# Side-chain edits in a minibinder directed at Q9YDZ1

The target is the protein with UniProt accession Q9YDZ1, of which the sequence used here may represent one domain.

Target sequence: MVQGLPGEFEDYLYRVIASLYRYAERLVVVDYPSSPTRRSIDLIVSLPGSRVVLIKAIYDASLISKKEVEELSAVANSLGVSAVIIAERMGREDLLTGVVYDRYGVNMVNLETFENFVSGREEVYVTRYKDIYTVSISSEKLREKRLEKGLSLGHLAYMLKTSRKSIYEYERGVMSPSVEKAEKLVDILGEEILEPIDILTSPRKPVSKRDFDKPEEALVGEKLLELGFKVSHAKRTVVDLVAGRSGEEGVGSRIMIVVKRSREGRERMMSRIMKGVKMGSILSSSLYAVVNREEKSLIKDIDYTKTIVKDVREFINDVSRGRVEENEE

Starting sequence of the 95-residue helical minibinder: SPEELREAIERIYEAIRIVLEAWELEEQGRLEEAMEKYREAVRILEEVLKELEKVLPRIDSEEERKWVERVIEFLREAIELYLEFVEELEKQLGE

A model of the two together, with the target as the first chain:
């Protein structure tokens, strides 16, 4: 039944938080916007090995739209971090433990699968693809083990009751076997042919920069793109812009920006700033607040050691000269 | 029409790039040239705004109408912002 909006969302999010608390080095709850079905990000976790993951946590993933998921993916890509959806079902279908699903190009798993993966208790090998379940196979190991057993493509195909072409395609990485065929392959060739899926990969979504939310945001975004940043404009989370750029040691610069909105009062702007500081802390990024000169007085009481307040000109001057203030630990 | 909206978007981004050029001129101390660039960007935005205001009453689709209204609001805010840049330069030059 698709009734459980307020209570079920909060209950499930708390279940995910309680579970992940045991494995995360740090965890930040992103509670903006207030509606769970309109948020692109619910949690940010730092896992051992300094892996940061943006998480959408929703019991029934059919209740989130393409816009929320694409924003999750774009933000993660711009910041150089991973994204995942944790859900128990998709409409009428329950998510199976040990299976990776896809929701608009983002990996989706149930909570038990995520726990087993991050704890190291279980690897994940199975993907739901076009209404069938397929198993991740190392093309290289498959060929190696077949040749060690002295089996031709045709002989192995006969044993699996499939075509030579299918075996060839498995060995080239073009196709993945069904669960049934993979079980037979493992019986014949051994478990070494299985290749674990890393569910925490960075998304590869093109960065969108052509949305018209606010002129200051558009100008800032275009300048950051000119400077070589990946930039994402966001509508469904605390910040309005995120930007990321690789550094010399593979650790790059991350910028998070709140832009004062038309008709936004002081209290609402301050609330977004405070929540953005929390998001930035786990990302090792300072928060910039971009406001008009005449509006700076609305936010003069903030703790500027955590937030950098600029008008558009000051911000562009700072980033053009490479003077992005460093986040203090 | 979709083509008219696409052309409007392209012109808006042209104006944004011109503002960035004005910024560079301003950093070089070429304030009069910067001011002229800011004014050029504003003229482009004013032209796009006028065109979209003429098209808005003829749009039947509620979704398309809301999109165009959002672009119009963006244009008004951008024009105001860039005119503030011009006013600041006028203070520096007129004194």
């Amino acid at each position: 039944m698709v009734q459980g909006l307020p209570g079920e969302f909060e209950d499930y999010l708390y279940r995910v938080i309680a579970s992940l608390y045991r494995y995360a080095e740090r965890l930040v709850v992103v509670d903006y916007p207030s509606s769970p079905t309109r948020r692109s990000i619910d949690l940010i976790v730092s896992l051992p090995g300094s892996r940061v993951v943006l998480i959408k946590a929703i019991y029934d993933a059919s209740l989130i739209s393409k816009k929320e998921v694409e924003e999750l993916s774009a933000v993660a890509n711009s910041l150089g971090v991973s994204a995942v959806i944790i859900a128990e079902r998709m409409g009428r279908e329950d998510l199976l433990t040990g299976v990776v699903y896809d929701r608009y190009g983002v990996n989706m798993v149930n909570l038990e699968t995520f726990e087993n993966f991050v704890s190291g208790r279980e690897e994940v090998y199975v993907t739901r693809y076009k209404d069938i379940y397929t198993v991740s196979i190392s093309s290289e190991k498959l060929r190696e083990k077949r040749l060690e057993k002295g089996l031709s493509l045709g002989h192995l195909a006969y044993m699996l009751k499939t075509s030579r072409k299918s075996i060839y395609e498995y060995e080239r990485g073009v196709m993945s076997p069904s669960v049934e065929k993979a079980e037979k392959l493992v019986d014949i060739l051994g478990e070494e042919i299985l290749e674990p899926i890393d569910i925490l990969t960075s998304p590869r979504k093109p960065v969108s920069k052509r949305d018209f939310d606010k002129p200051e945001e558009a100008l800032v975004g275009e300048k950051l793109l000119e400077l070589g940043f990946k930039v994402s404009h966001a509508k469904r989370t605390v910040v309005d812009l995120v930007a990321g750029r690789s550094g010399e040691e593979g650790v790059g610069s991350r910028i998070m920006i709140v832009v004062k909105r038309s008709r936004e009062g002081r209290e609402r702007m301050m609330s977004r700033i405070m929540k953005g500081v929390k998001m930035g802390s786990i990302l090792s990024s300072s928060l910039y607040a971009v406001v008009n000169r005449e509006e700076k007085s609305l936010i003069k009481d903030i703790d500027y050691t955590k937030t950098i307040v600029k008008d558009v000109r000051e911000f562009i001057n700072d980033v053009s000269r490479g003077r992005v203030e460093e986040n203090e630990e | 029409s979709p083509e008219e909206l696409r052309e409007a978007i392209e012109r808006i981004y042209e104006a944004i790039r011109i503002v960035l050029e004005a910024w560079e001129l301003e950093e070089q101390g070429r304030l009069e040239e910067a001011m002229e660039k800011y004014r050029e960007a504003v003229r482009i935005l004013e032209e796009v705004l006028k065109e979209l205001e003429k098209v808005l009453p003829r749009i039947d689709s509620e979704e398309e109408r809301k999109w165009v209204e959002r672009v119009i609001e963006f244009l008004r805010e951008a024009i105001e912002l860039y005119l503030e840049f011009v006013e600041e330069l006028e203070k520096q030059l007129g004194e």

The site on the target comprises a loop from Arg210 to Lys214, the following helix, which presents Pro215, Leu219, Glu222 and Lys223, and a second helical stretch bearing Arg313, Ile316, Asn317 and Arg321. The binder meets this mixture of nonpolar and charged groups with its first and third helices. Throughout, residues numbered above 200 belong to the target. Every statement about binding rests on computed structures, and neither structures nor outcomes come from measurement. Each mutant is made from, and compared with, the best design so far, termed the reference.

## W23Y, W67A and F85W

The mutant combining W23Y, W67A and F85W is expected to be a stronger binder than the starting design and becomes the reference. On helix 1, Tyr23 keeps the tryptophan's contacts with the target's Arg313, Ile316 and Asn317 and adds a hydrogen bond to Asn317. On helix 3, the larger ring of Trp85 reaches Leu219 as well as Arg313, while Ala67 gives up only a marginal contact with Asp211. The binder's Tyr13 also gains a hydrogen bond to the Arg210 backbone. These additions plausibly account for the gain, although no single edit can be credited.

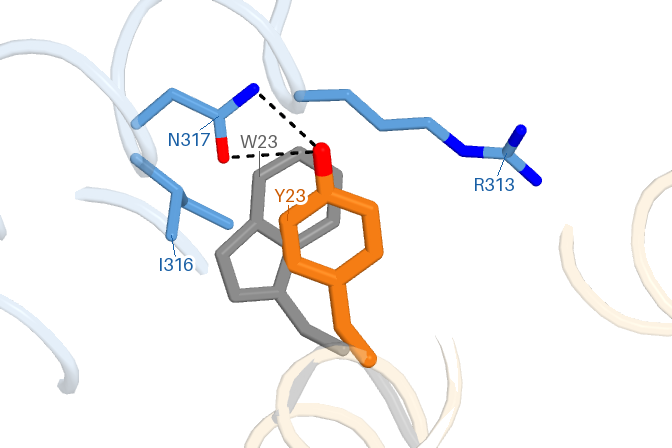
W23Y beside target residues Arg313, Ile316 and Asn317, with the old side chain in gray, the new one in orange and the target residues in blue. Dashes in these pictures mark polar contacts in a single prediction; the text counts only contacts that most of the models share.

## A78I, W85Q and E88Y

With A78I, W85Q and E88Y, the design is expected to be a far weaker binder, and the reference stands. In the reference, Ala78 rests against the target's Pro215, Trp85 covers Leu219 and Arg313, and Glu88 forms a salt bridge with Arg313. The mutant cannot be placed reliably on the target, so its contacts are unknown. Crowding by isoleucine, loss of the aromatic ring and loss of the charge are all possible causes.

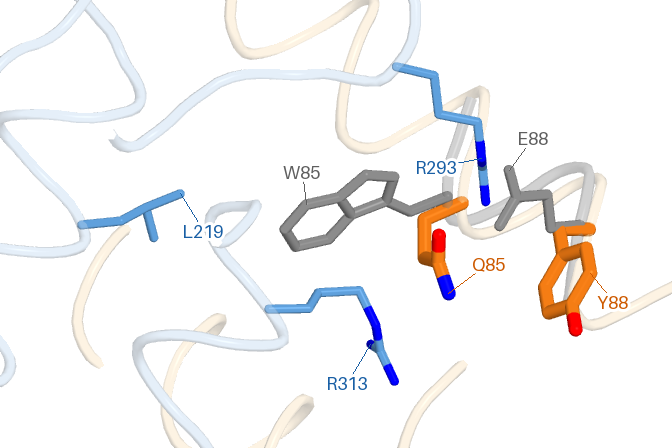
W85Q and E88Y, shown with target residues Leu219, Arg293 and Arg313.

## E10R and W85F

Pairing E10R with W85F is expected to give a weaker binder, so neither edit is retained. Position 10 makes no lasting target contact as either residue, and Phe85 meets Leu219 and Arg313 as the tryptophan does. The differences lie elsewhere: the binder's Tyr23 loses its hydrogen bond to Asn317, and Arg17 its salt bridge with Glu222. These losses may outweigh the new links from Glu24 to Lys223 and from Tyr38 to Arg313.

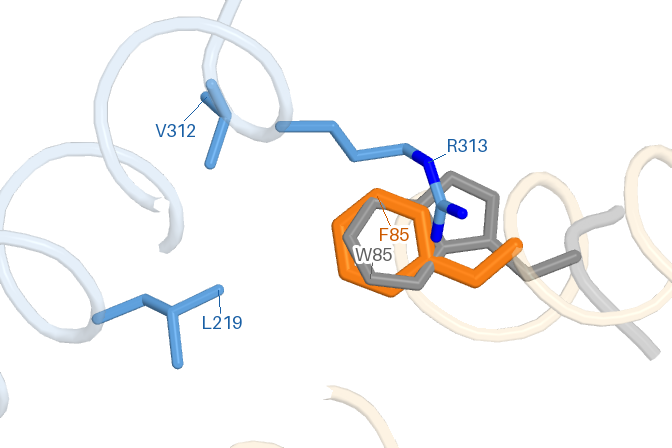
W85F, shown with target residues Leu219, Val312 and Arg313.

## I9W, Y23F, E27D and W85F

A stronger binder is expected from I9W, Y23F, E27D and W85F, and this mutant becomes the reference. Lacking the hydroxyl, Phe23 leaves the target's Asn317 and lies against Val312, Arg313 and Ile316, a more nonpolar setting that suits a phenyl ring. Asp27 forms a salt bridge with Arg321, which the glutamate only grazes in the previous reference. Trp9 gains a light contact with Phe212, and Phe85 keeps Leu219 but releases Arg313. Since W85F occurs in both a favored and a disfavored mutant, tryptophan appears dispensable there.

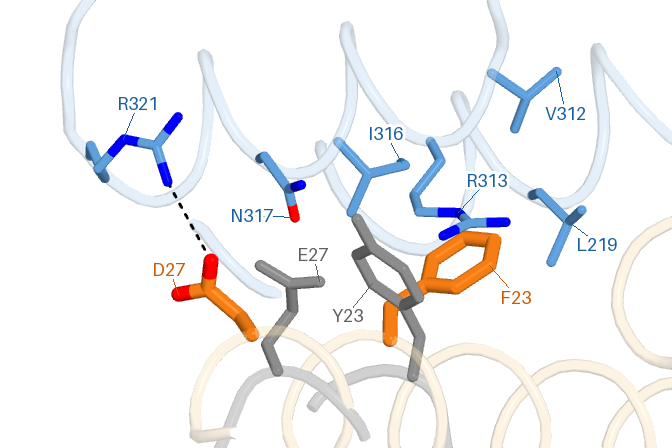
Y23F and E27D among target residues Leu219, Val312, Arg313, Ile316, Asn317 and Arg321.

## E88D

The E88D mutant is expected to be a comparable binder, leaving the reference in place. Whereas Glu88 only brushes the target's Arg293 and Arg313, the shorter aspartate forms a salt bridge with Arg293. Other contacts shift in both directions, with the binder's Glu77 gaining a hydrogen bond to Ser262 and Glu26 losing contact with Arg313. An added ion pair may bring little when both partners must shed water to form it.

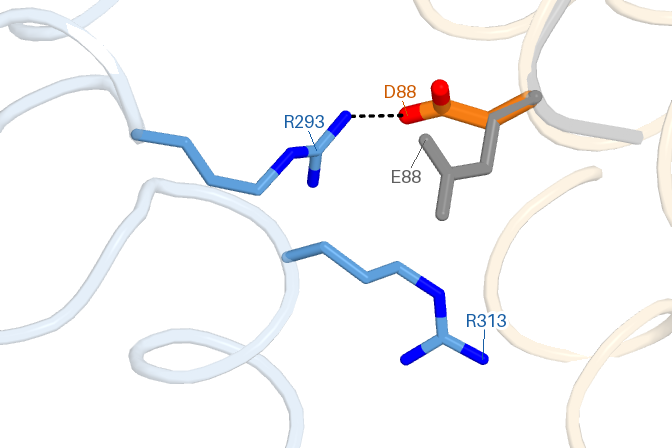
E88D beside target residues Arg293 and Arg313.

## W9F, L20M and D27E

Together, W9F, L20M and D27E are expected to yield a binder of similar strength and are not carried forward. Met20 preserves the leucine's contacts with the target's Leu219, Glu222 and Lys223, exchanging Ile316 for Glu226, which suggests that another nonpolar chain of similar size can serve. Phe9 loses the light contact with Phe212, and Glu27 merely grazes Ser320 in place of the salt bridge with Arg321. That bridge therefore seems inessential in this combination.

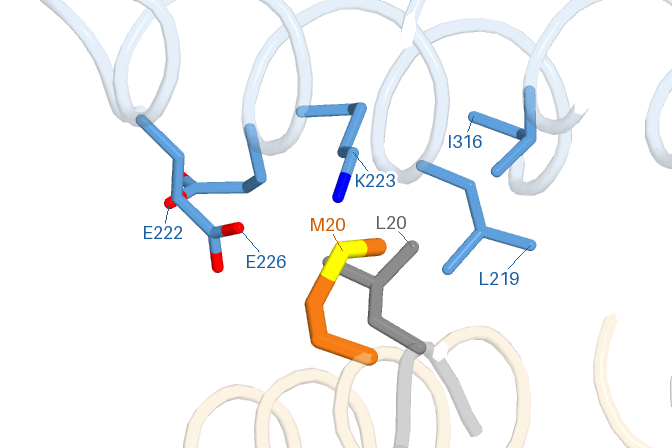
L20M, shown with target residues Leu219, Glu222, Lys223, Glu226 and Ile316.

## R70E

Reversing a charge through R70E is expected to make the binder neither stronger nor weaker, and the reference keeps its arginine. Neither side chain holds a persistent target contact from this position on helix 3, which probably explains the indifference to charge.

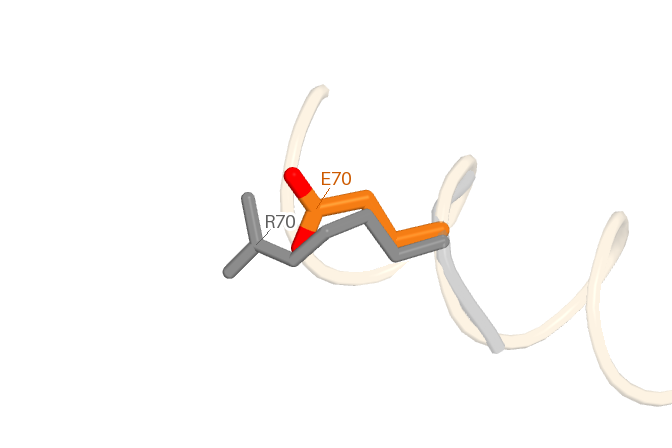
R70E, with no target residue near enough to be drawn.

## W9I, D27M and L81I

The mutant carrying W9I, D27M and L81I is expected to be a weaker binder and is set aside. Ile9 touches the target's Phe212 as lightly as the tryptophan does. Met27 lies against Asn317 and Ser320 but has no charge to pair with Arg321, while Ile81, branched closer to the backbone than leucine, keeps Pro215 and loses Glu216. A nonpolar residue among polar neighbors, a poorer fit at position 81, or both may be responsible. The binder's Glu77 also comes near Glu216, adding possible repulsion.

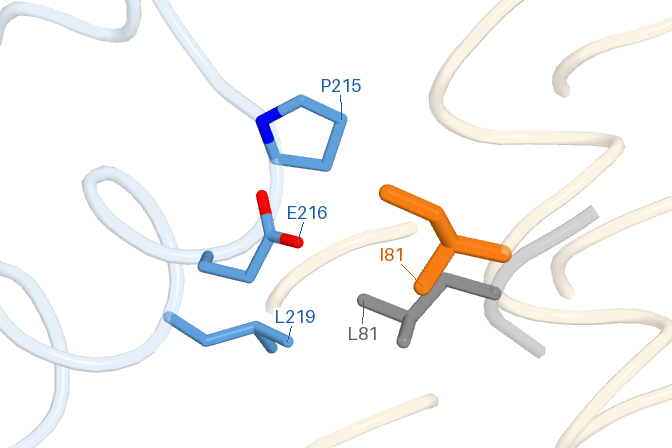
L81I beside target residues Pro215, Glu216 and Leu219.

## D27E and F74Y

D27E and F74Y are expected to produce a slightly stronger binder, which becomes the reference. The longer Glu27 maintains the salt bridge with the target's Arg321 and adds a hydrogen bond to Asn317. Tyr74 stays against Asp213, Lys214 and Pro215 while trading Ala218 for Phe212. Either edit could supply the small gain. Glu27 lacks these bonds in some earlier designs, so its contribution probably depends on the surrounding residues.

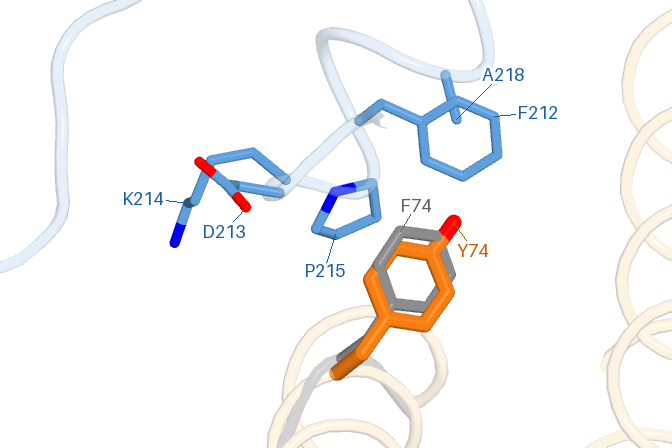
F74Y, shown with target residues Phe212, Asp213, Lys214, Pro215 and Ala218.

## W9F, R70E and Y74F

After W9F, R70E and Y74F, the design is expected to be about as strong a binder as the reference, which is retained. Phe9 no longer reaches the target's Phe212, and position 70 still makes no stable contact. Phe74 keeps all of the tyrosine's partners and adds Ala218, suggesting that the ring matters more than its hydroxyl.

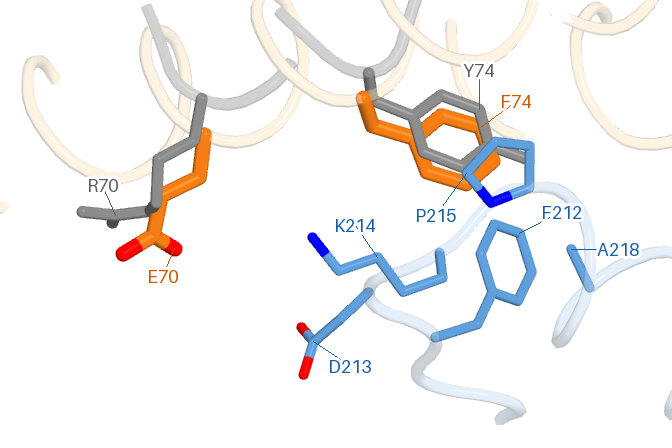
Y74F and R70E, shown with target residues Phe212, Asp213, Lys214, Pro215 and Ala218.

## L20N

The L20N mutant is expected to be a far weaker binder, and leucine stays. Leu20 lies against the target's Glu222 and Lys223, presumably along the hydrocarbon portions of their side chains, whereas asparagine makes only glancing contact with Leu219, Glu222 and Glu226. The disturbance extends along helix 1, where Tyr13 loses Arg210 and Glu222, and Glu27 loses its salt bridge with Arg321. As the only edit, L20N accounts for the decline, probably because a polar amide cannot replace the nonpolar packing that seats this helix.

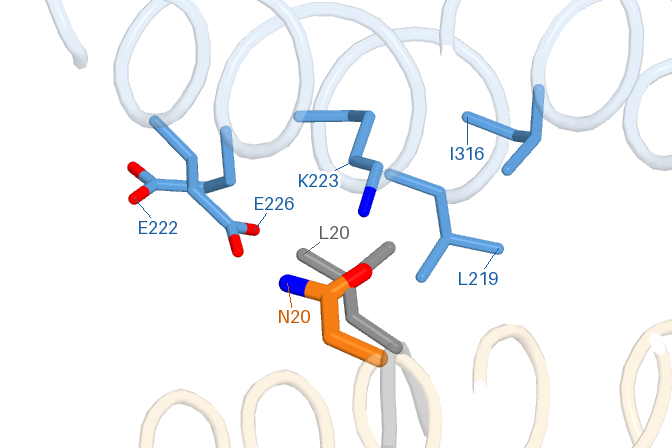
L20N among target residues Leu219, Glu222, Lys223, Glu226 and Ile316.

## W9I and A67Y

An equivalent binder is expected from W9I and A67Y, so the reference is unchanged. Ile9 takes over the tryptophan's contact with the target's Phe212. Unlike alanine, Tyr67 reaches Lys209 and Arg210 and forms a hydrogen bond to the Arg210 backbone. Elsewhere, the binder's Arg70 gains a salt bridge with Asp211 as Glu77 loses one with Lys214. The contacts do not clearly explain why this wider coverage of the loop brings no benefit.

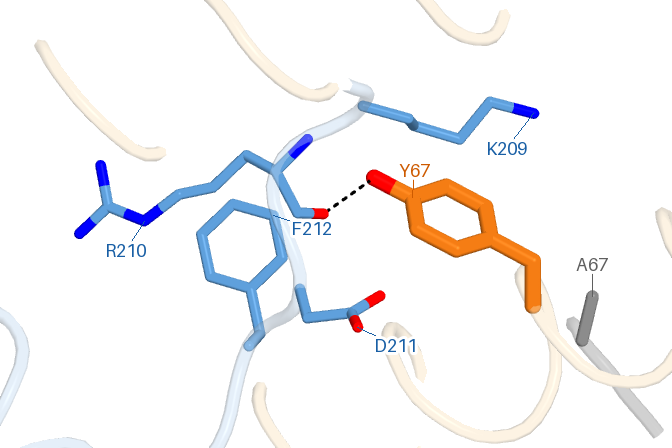
A67Y beside target residues Lys209, Arg210, Asp211 and Phe212.

## A67Y and Y74F

Combining A67Y with Y74F is expected to give a binder of much the same strength, and neither edit is adopted. Here Tyr67, like the alanine it replaces, holds no steady contact, so its engagement of the target loop appears unreliable. Phe74 remains on Asp213, Lys214 and Pro215 and exchanges Phe212 for Ala218, with little apparent consequence.

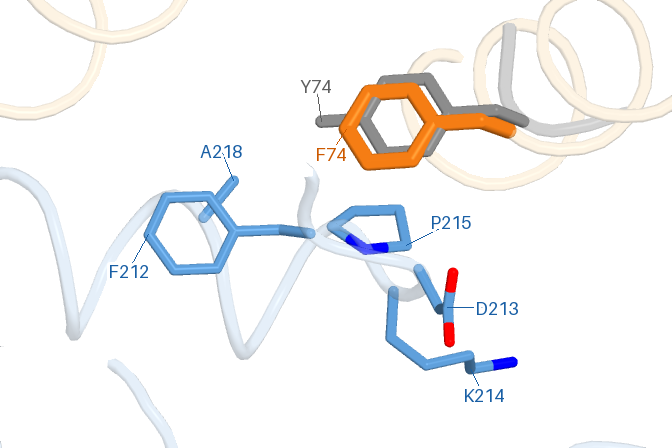
Y74F, shown with target residues Phe212, Asp213, Lys214, Pro215 and Ala218.

## L25R and Y74F

The mutant with L25R and Y74F is expected to match the reference as a binder and does not replace it. Position 25 on helix 1 has no sustained contact with the target as either leucine or arginine. Phe74 again swaps Phe212 for Ala218 while keeping its other partners, consistent with either ring being acceptable.

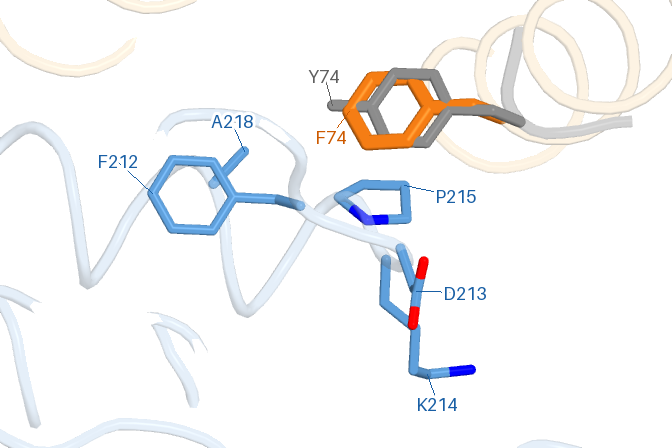
Y74F beside target residues Phe212, Asp213, Lys214, Pro215 and Ala218.

## The net edits: I9W, W23F, W67A and F74Y

The best design overall is the reference established by D27E and F74Y, which is expected to be a far stronger binder than the starting design. Because positions 27 and 85 return to their original residues, it differs from the start only by I9W, W23F, W67A and F74Y. Its interface is predicted with confidence.

Final sequence: SPEELREAWERIYEAIRIVLEAFELEEQGRLEEAMEKYREAVRILEEVLKELEKVLPRIDSEEERKAVERVIEYLREAIELYLEFVEELEKQLGE

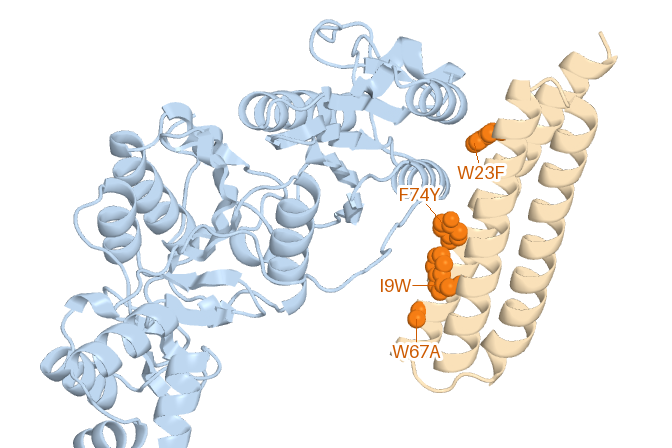
The whole final complex, with the target in pale blue, the binder in pale orange and the side chains that differ from the start as orange spheres.

For this target, the predictions favor a nonpolar binder face bordered by acidic residues. The clearest preference is at position 20, where leucine serves, methionine appears tolerated and asparagine is strongly disfavored. Alongside it on helix 1, Tyr13, Ile16 and Val19 cover the target from Arg210 to Glu222, and an aromatic ring at position 23, phenylalanine in the best design, meets Ile316. On helix 3, the favored arrangement places tyrosine or phenylalanine at position 74 against the loop, Ala78 and Leu81 against Pro215, and an aromatic residue at position 85 against Leu219. Around this core, the binder's Glu26, Glu27, Glu77 and Glu88 pair with the target's Arg313, Arg321, Lys214 and Arg293, respectively.

Positions 9, 25, 67 and 70 appear comparatively permissive. The predictions argue most directly against a small polar residue at position 20. With less certainty, because the edits occur in groups, they also discourage added bulk at position 78, isoleucine at position 81, loss of the ring at position 85, and uncharged replacements for the acids at positions 27 and 88.